Mutating a nanobody against bacterial diadenylate cyclase

Target, diadenylate cyclase: MIQEPLMLFSRNCQLTQALLSRVTQLRDTLDEIARSLKEKHLSCCVFPQLQGVEEVASAIHQLGASRIGALIAVEREISLEDYAKSGTLLNAELSASLLLSLFYPGNPLHDGAVIIRRDRILAAACILPLSADHVTFRMKGLGTRHRAAVGLSQVSDAIVFIVSEQTGSISLALGGQLFYEPLLEQRIEFTKLTANNNGSNS

Starting nanobody: QVQLQESGGGLVQAGGSLRLSCAGSGRTDLINLMAWFRQAPGKEREFVSSIASVGDTTVYRDSVKGRFTIARDNAANAVYLQMNSLKPEDTAVYYCAAKLRGVPNFYWGQGTQVTVSS

Modelled complex:
């Protein structure tokens, strides 16, 4: 009889721990699903014709999950050669694995931007121009990476991806404008503008 | 919406100069930057030069640095490309382009022919 109450308390503690473990697993699974959907949405629906976007999307979501800061500029029509020269020229095949390695904090090349040209990582540790609007960025708690991304997007047609080391949040800069997690909320307008490039020569 | 019209193209001998002009109309208040591109027969369109609205920052293709100068007239909503020391390899159709804030695509002009004879 005395043994049964102790067994009941032991079983209740084990049951609580088992339930907590299962709830944690479910939460982790839902987080993985959400991350995969965001990755797919960026590559299939926001920038379906941007070369290399699948590798970039995979990399920035993994970097975000690990809260590793990143700054990735995708060259389009306007050359980023002058900015690439400020870094270490690599001209390596673009892959999510290489992007993850380049931004890992133990890597000497992790400070600065990676510049992507077509299907290549052109350079790493590149210096980008900073936006002059530092007051607005400070008030929003945004760092130098966000200022650099906006700065480059003000003087080029580059699409610049940012991962916050503090929050893991993903942002992008385009045309001097910064877009947060609203890719899902603004997808119709953003996708519509991308799709308005009539592909008569596609 | 922005409309762009180029002018100033023509035939010139090697070593000569031309000045291209591009006038913008419509929602020119939203222009983030203006640029010149060119396309030679049988080749892909390539970047030549750009000038940003912020700080008048200019970018040049390496092969035209020191020979070409881009300038903007904000009052006229126009951009100019002064092309000096022209070479036969500069022969192409030159396109004016504008990029609006937050818009991923360029708006394109119809193009103006530049022919450099030896």
């Amino acid at each position: 009889m005395i043994q049964e109450p102790l067994m009941l308390f032991s079983r209740n503690c084990q049951l609580t721990q088992a339930l907590l473990s299962r709830v944690t697993q479910l939460r982790d699974t839902l987080d993985e699903i959400a991350r995969s959907l965001k990755e797919k949405h960026l590559s299939c629906c926001v920038f379906p014709q941007l070369q290399g976007v699948e590798e970039v999307a995979s990399a920035i979501h993994q970097l975000g999950a690990s809260r590793i800061g990143a700054l990735i500029a995708v060259e389009r029509e306007i050359s980023l050669e002058d900015y690439a020269k400020s870094g270490t020229l690599l001209n390596a095949e673009l892959s999510a694995s290489l992007l993850l390695s380049l931004f890992y904090p133990g890597n000497p090349l992790h400070d600065g931007a990676v510049i992507i040209r077509r299907d290549r990582i052109l350079a790493a540790a590149c210096i980008l121009p900073l936006s002059a609007d530092h007051v607005t960025f400070r008030m929003k708690g945004l760092g130098t990476r966000h200022r650099a991304a906006v700065g480059l997007s003000q003087v080029s047609d580059a699409i610049v991806f940012i991962v916050s080391e503090q929050t893991g949040s993903i942002s992008l800069a385009l045309g001097g404008q910064l877009f947060y997690e609203p890719l899902l909320e603004q997808r119709i307008e953003f996708t519509k503008l991308t799709a308005n490039n009539n592909g008569s020569n596609s | 919406q922005v409309q762009l019209q180029e002018s100033g193209g023509g035939l010139v001998q090697a070593g000569g100069s031309l000045r291209l002009s591009c006038a913008g109309s419509g929602r020119t208040d939203l222009i983030n930057l203006m640029a010149w591109f060119r396309q030679a027969p049988g080749k892909e369109r390539e970047f030549v030069s750009s000038i940003a609205s912020v700080g008048d920052t200019t970018v040049y293709r390496d092969s035209v640095k020191g020979r070409f100068t881009i300038a903007r007239d904000n009052a006229a909503n126009a951009v100019y490309l002064q092309m000096n020391s022209l070479k036969p390899e500069d022969t192409a159709v030159y396109y004016c382009a504008a990029k609006l804030r937050g818009v991923p695509n360029f708006y394109w002009g119809q193009g103006t022919q530049v022919t450099v004879s030896s």

The site includes the target's Arg76 to Ser79 loop, a neighbouring helix bearing Glu81, Asp82 and Lys85, and the stretch from Ser153 to Asp157, where another helix ends in a loop. The Leu174 to Gln177 turn and Leu193 complete it. Numbering runs sequentially along each chain, without an antibody scheme. Every structure and binding outcome here is computed, not measured. Each mutant is compared with the parent sequence, meaning the best design so far.

The first mutant, Arg101Pro in CDR3, is predicted to be harmless but no improvement. Both side chains only graze the target's Gly175 and Gln177, so there is probably little to lose here. Elsewhere, nanobody Asn32 loses its hydrogen bond to the target's Ser153 backbone, while nanobody Phe47 reaches the target's Ser79. The parent keeps Arg101.

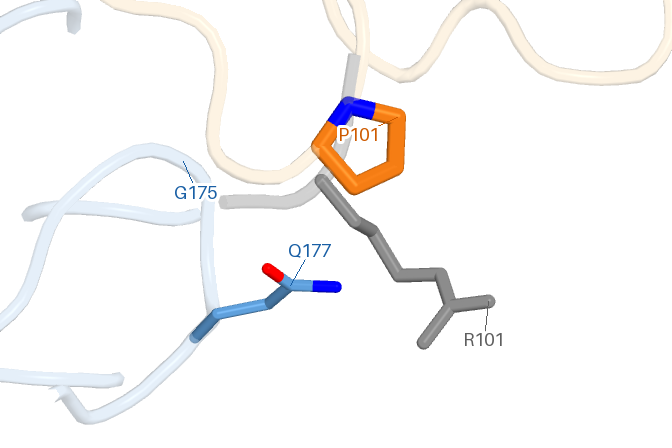
Arg101Pro near Gly175 and Gln177, with the old side chain in gray, the new one in orange and target residues in blue. Each close-up shows one of several predicted models, with close polar atoms joined by dashes; the text follows the consensus of the predictions, so the two can differ.

Asn105Trp, also in CDR3, is predicted to be harmful. Asparagine hydrogen-bonds to the backbone of the target's Thr194, whereas tryptophan rests against the target's Lys192. The large ring may be an awkward fit at this edge of the site, and it is not kept.

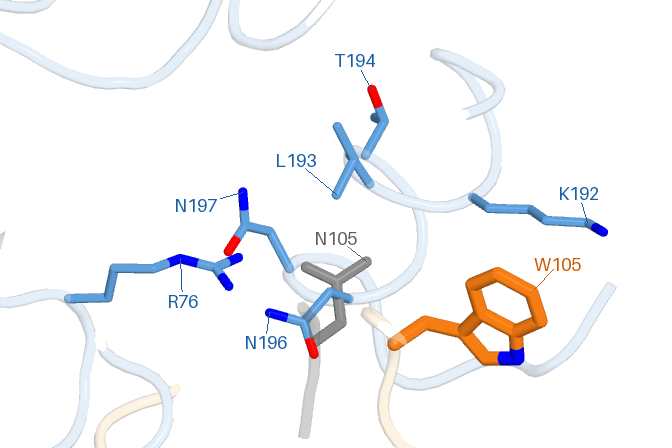
Asn105Trp with target residues including Arg76, Lys192, Leu193 and Thr194.

In CDR2, Ala52Gln is predicted to be very harmful. Alanine's methyl group sits against the target's Val155, and with glutamine no reliable complex emerges. A longer, polar side chain probably lacks both room and a partner on that hydrophobic surface.

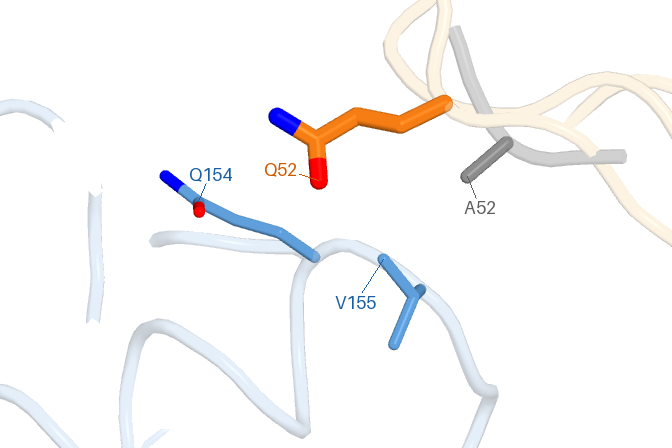
Ala52Gln beside the target's Gln154 and Val155.

The triple mutant Ser50Ala/Val54Pro/Pro104Ser is predicted to be very harmful, leaving the binding mode uncertain. In the parent's CDR2, Ser50 brushes the target's Ile78 and Val54 meets its Gln154. In CDR3, Pro104 hydrogen-bonds through its backbone to the target's Arg76 and lies against Leu174, Leu193 and Thr194. Moving prolines can reshape both loops, but the blame cannot be assigned to one mutation.

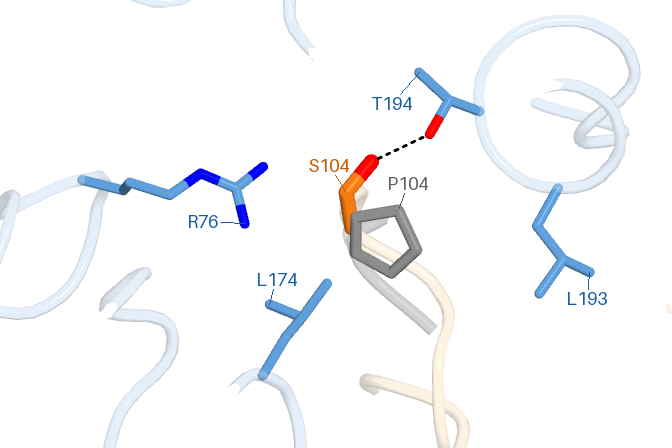
Pro104Ser with the target's Arg76, Leu174, Leu193 and Thr194.

For Leu33Pro in CDR1, the predicted effect is very harmful. Leucine nestles against the target's Ile78 and Ser156, while the mutant has no convincing placement. Proline has less reach and constrains the backbone, either of which could spoil this central contact.

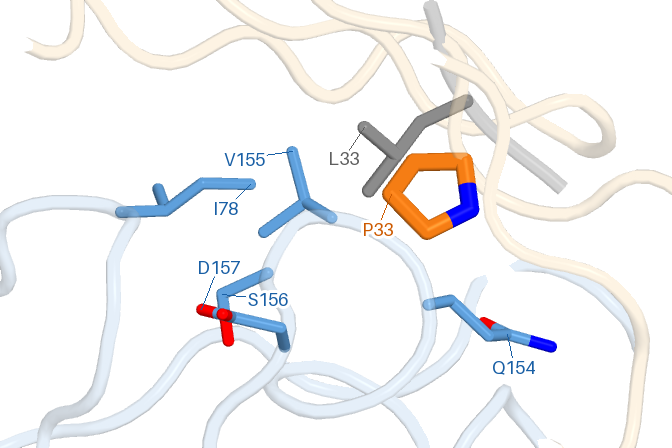
Leu33Pro near the target's Ile78 and the Gln154 to Asp157 stretch.

Leu33Phe is predicted to be very harmful too, and again the nanobody cannot be placed with confidence. Phenylalanine is hydrophobic like leucine, but larger and flatter. Together with the proline result, this suggests that the space by the target's Ile78 and Ser156 selects for shape, so Leu33 stays.

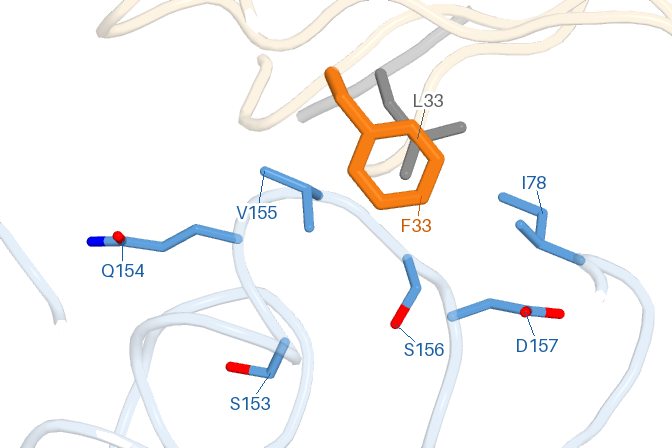
Leu33Phe near the target's Ile78 and the Ser153 to Asp157 stretch.

The CDR3 combination Lys99Arg/Asn105Trp/Tyr107Phe is predicted to be helpful. Lys99 touches the target's Asp157 but is also close to its positively charged Arg76. In the mutant's shifted pose, Arg99 hydrogen-bonds to the target backbone at Ser153 and Ser156 and lies against Gly175. Its guanidinium group suits backbone carbonyls, which tend to be exposed where a helix ends. Nanobody Asn32 moves its hydrogen bond from the target's Ser153 to Gly175.

Trp105 trades the old bond to the target's Thr194 for contact with Leu193, and position 107 has no lasting contact before or after. Since Asn105Trp alone is predicted to be harmful, Arg99 is the likeliest source of the gain, although this mutant does not isolate it. All three mutations enter the parent sequence.

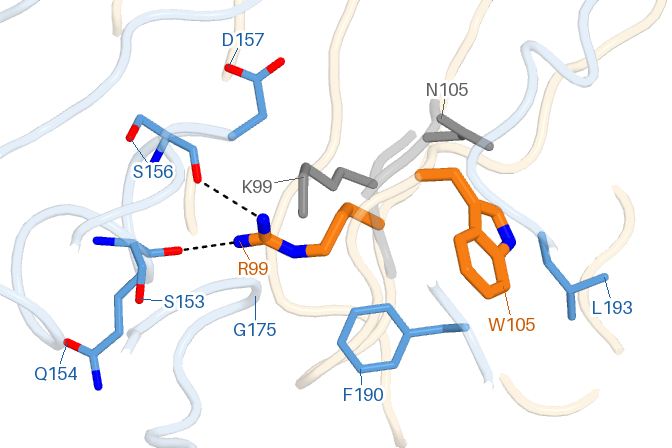
Lys99Arg and Asn105Trp with target residues including Ser153, Ser156, Asp157, Gly175 and Leu193.

Ser50Trp in CDR2 is predicted to be very harmful. Serine makes only glancing contact with the target's Ile78, which might look like space to fill, yet tryptophan yields no dependable pose. The gap is probably much too small for an indole ring.

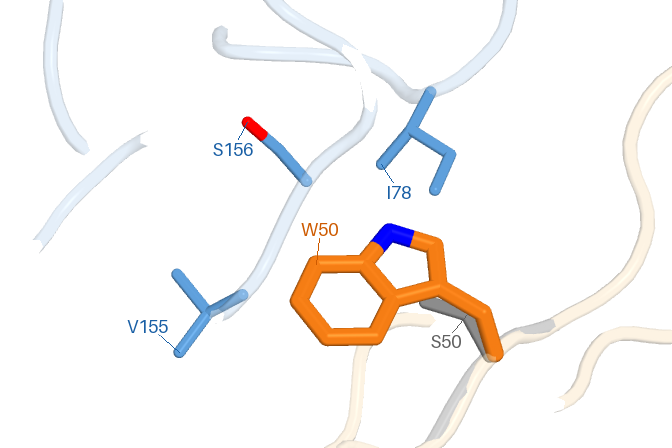
Ser50Trp, with the mutant laid onto the parent's pose, near the target's Ile78, Val155 and Ser156.

Val59Ile, further along CDR2, is predicted to be helpful and joins the parent sequence. Both residues touch the target's Ile78, and the extra carbon plausibly fills out this hydrophobic patch while keeping the branched shape. Nanobody Leu33 now also reaches the target's Val155, and Trp105 reaches its Glu189. The gain comes despite nanobody Phe47 losing the target's Glu77 and nanobody Asp62 approaching the like-charged Asp82.

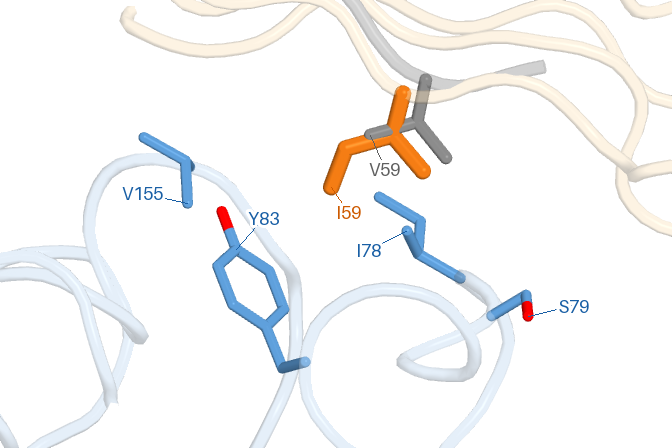
Val59Ile with the target's Ile78, Ser79, Tyr83 and Val155.

With Leu33Phe/Phe106His/Phe107Tyr, the combined change is predicted to be very harmful. In the parent, Leu33 contacts the target's Ile78, Val155 and Ser156, and Phe106 contacts Ile78 and Asp157. The pose shifts, none of the new residues holds a stable contact, and nanobody Arg99 loses its hydrogen bonds to the target backbone. Leu33Phe could be enough to explain this, given its earlier result, so little can be concluded about the other two mutations.

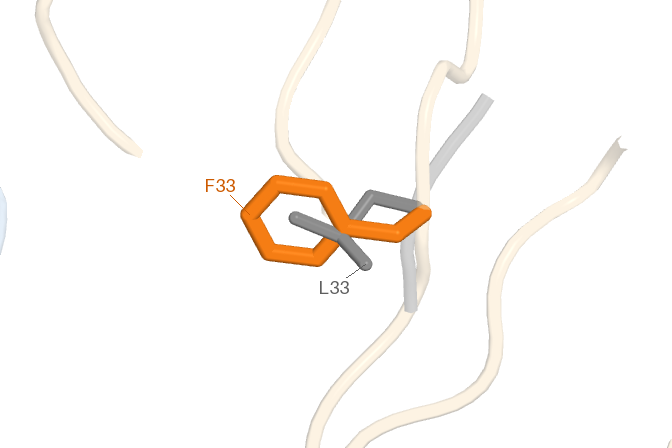
Leu33Phe, with the parent laid onto the new pose and no target residue close enough to be drawn.

Thr57Val in CDR2 is predicted to be harmless. The two side chains have nearly the same shape and both touch the target's Val155, so the hydroxyl appears to matter little. With nothing gained, Thr57 remains.

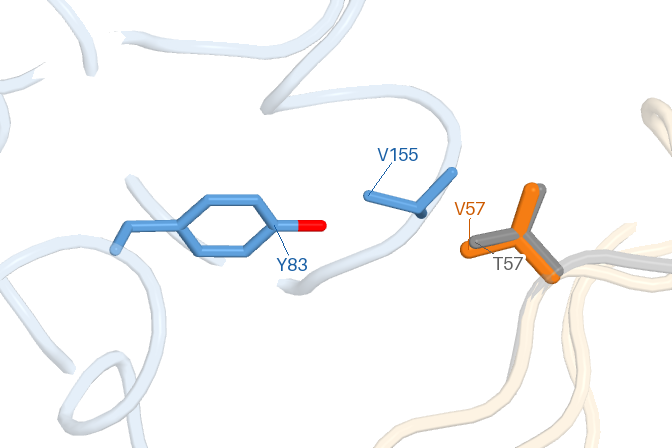
Thr57Val beside the target's Tyr83 and Val155.

Back in CDR3, Trp105Phe is predicted to be helpful and is carried forward. Tryptophan leans on the target's Glu189 and Leu193, while phenylalanine merely skims Leu193. The contacts therefore do not explain the gain, though relief from excess bulk would fit the earlier Asn105Trp result.

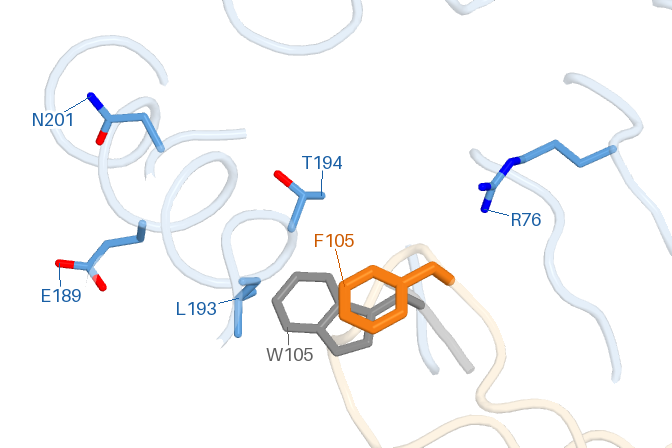
Trp105Phe with target residues including Arg76, Glu189 and Leu193.

Phe105Asn, restoring the starting residue, is predicted to be harmless. A faint contact with the target's Leu193 gives way to a hydrogen bond with its Arg76. This position seems to care more about size than polarity, and the parent retains Phe105.

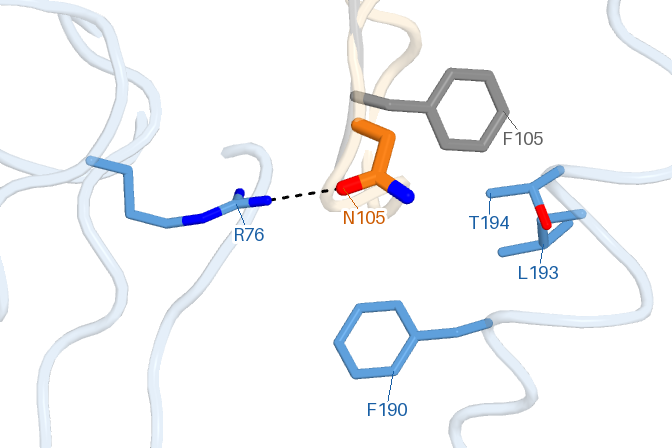
Phe105Asn with the target's Arg76, Phe190, Leu193 and Thr194.

Next door, Pro104Ala is predicted to be harmless as well. Alanine gives up proline's contacts with the target's Leu174 and Leu193 but preserves the backbone hydrogen bond to Arg76. The ring thus looks dispensable in this parent, although Pro104 stays because the swap offers no advantage.

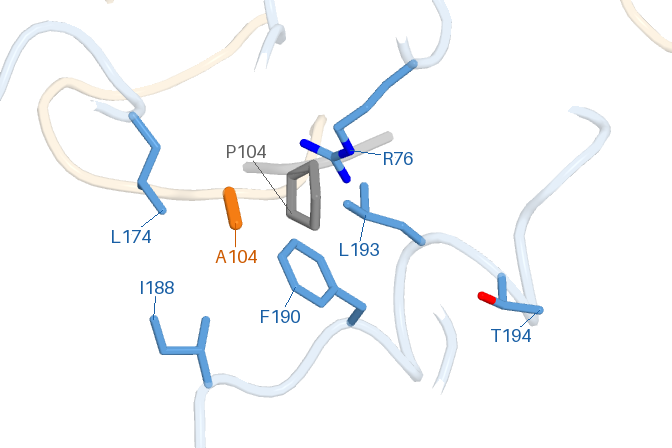
Pro104Ala with target residues including Arg76, Leu174 and Leu193.

The charge reversal Arg99Glu in CDR3 is predicted to be very harmful. Glutamate cannot donate arginine's hydrogen bonds to the target's Ser153 and Ser156 backbone, and the nearby Asp157 would probably repel it. The pose shifts and leaves Glu99 without a stable partner. Nanobody Asn32, Phe47 and Pro104 also lose their contacts with the target's Gly175, Ser79 and Leu174, respectively, which supports a role for Arg99 as an anchor.

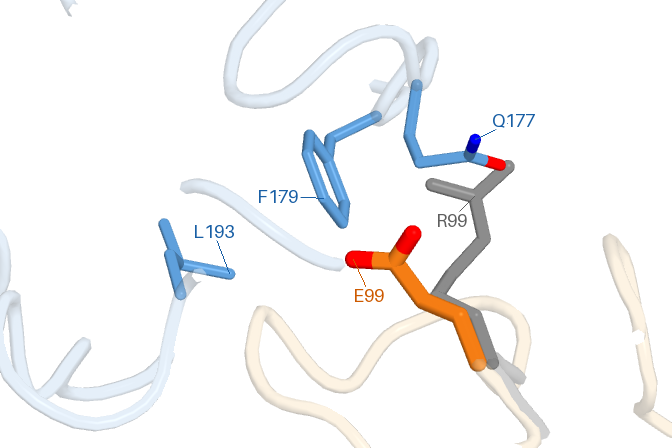
Arg99Glu, with the parent laid onto the new pose, near the target's Gln177, Phe179 and Leu193.

The best design overall is Val59Ile/Lys99Arg/Asn105Phe/Tyr107Phe. It is predicted to be a large improvement on the start, and its interface is modelled with confidence.

Final nanobody: QVQLQESGGGLVQAGGSLRLSCAGSGRTDLINLMAWFRQAPGKEREFVSSIASVGDTTIYRDSVKGRFTIARDNAANAVYLQMNSLKPEDTAVYYCAARLRGVPFFFWGQGTQVTVSS

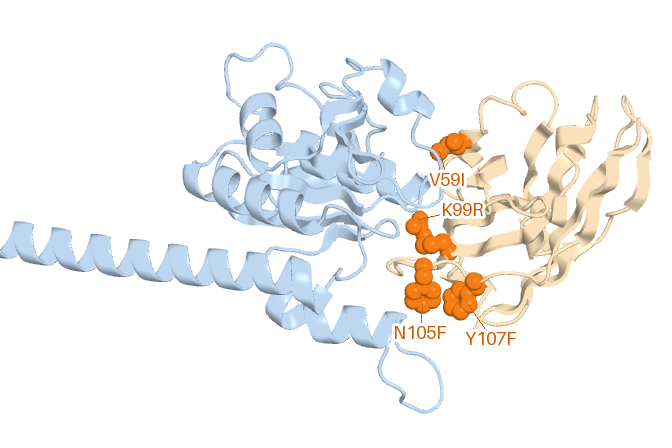
The final complex, with the target in pale blue, the nanobody in pale orange and side chains that differ from the start as orange spheres.

For this target, the predictions favor a closely fitted hydrophobic surface around its Ile78 and Val155. The nanobody supplies this with leucine at 33, alanine at 52, isoleucine at 59 and threonine or valine at 57, supported by Phe47 and Phe106. They also favor arginine at 99, donating hydrogen bonds to the target backbone at Ser153 and Ser156. Around this core, the final model has nanobody Asn32 and Gly102 hydrogen-bonding to the target's Gly175, and the backbone at 104 bonding to its Arg76. Framework Arg45, Asp62 and Lys65 form salt bridges with the target's Glu77, Lys85 and Asp82, respectively, though none of these is tested by mutation.

The tolerant nanobody positions appear to be 101 (arginine or proline), 104 (proline or alanine) and 105 (phenylalanine or asparagine, in preference to tryptophan). The predictions argue against proline or phenylalanine at 33, much larger side chains at 50 or 52, and a negative charge at 99.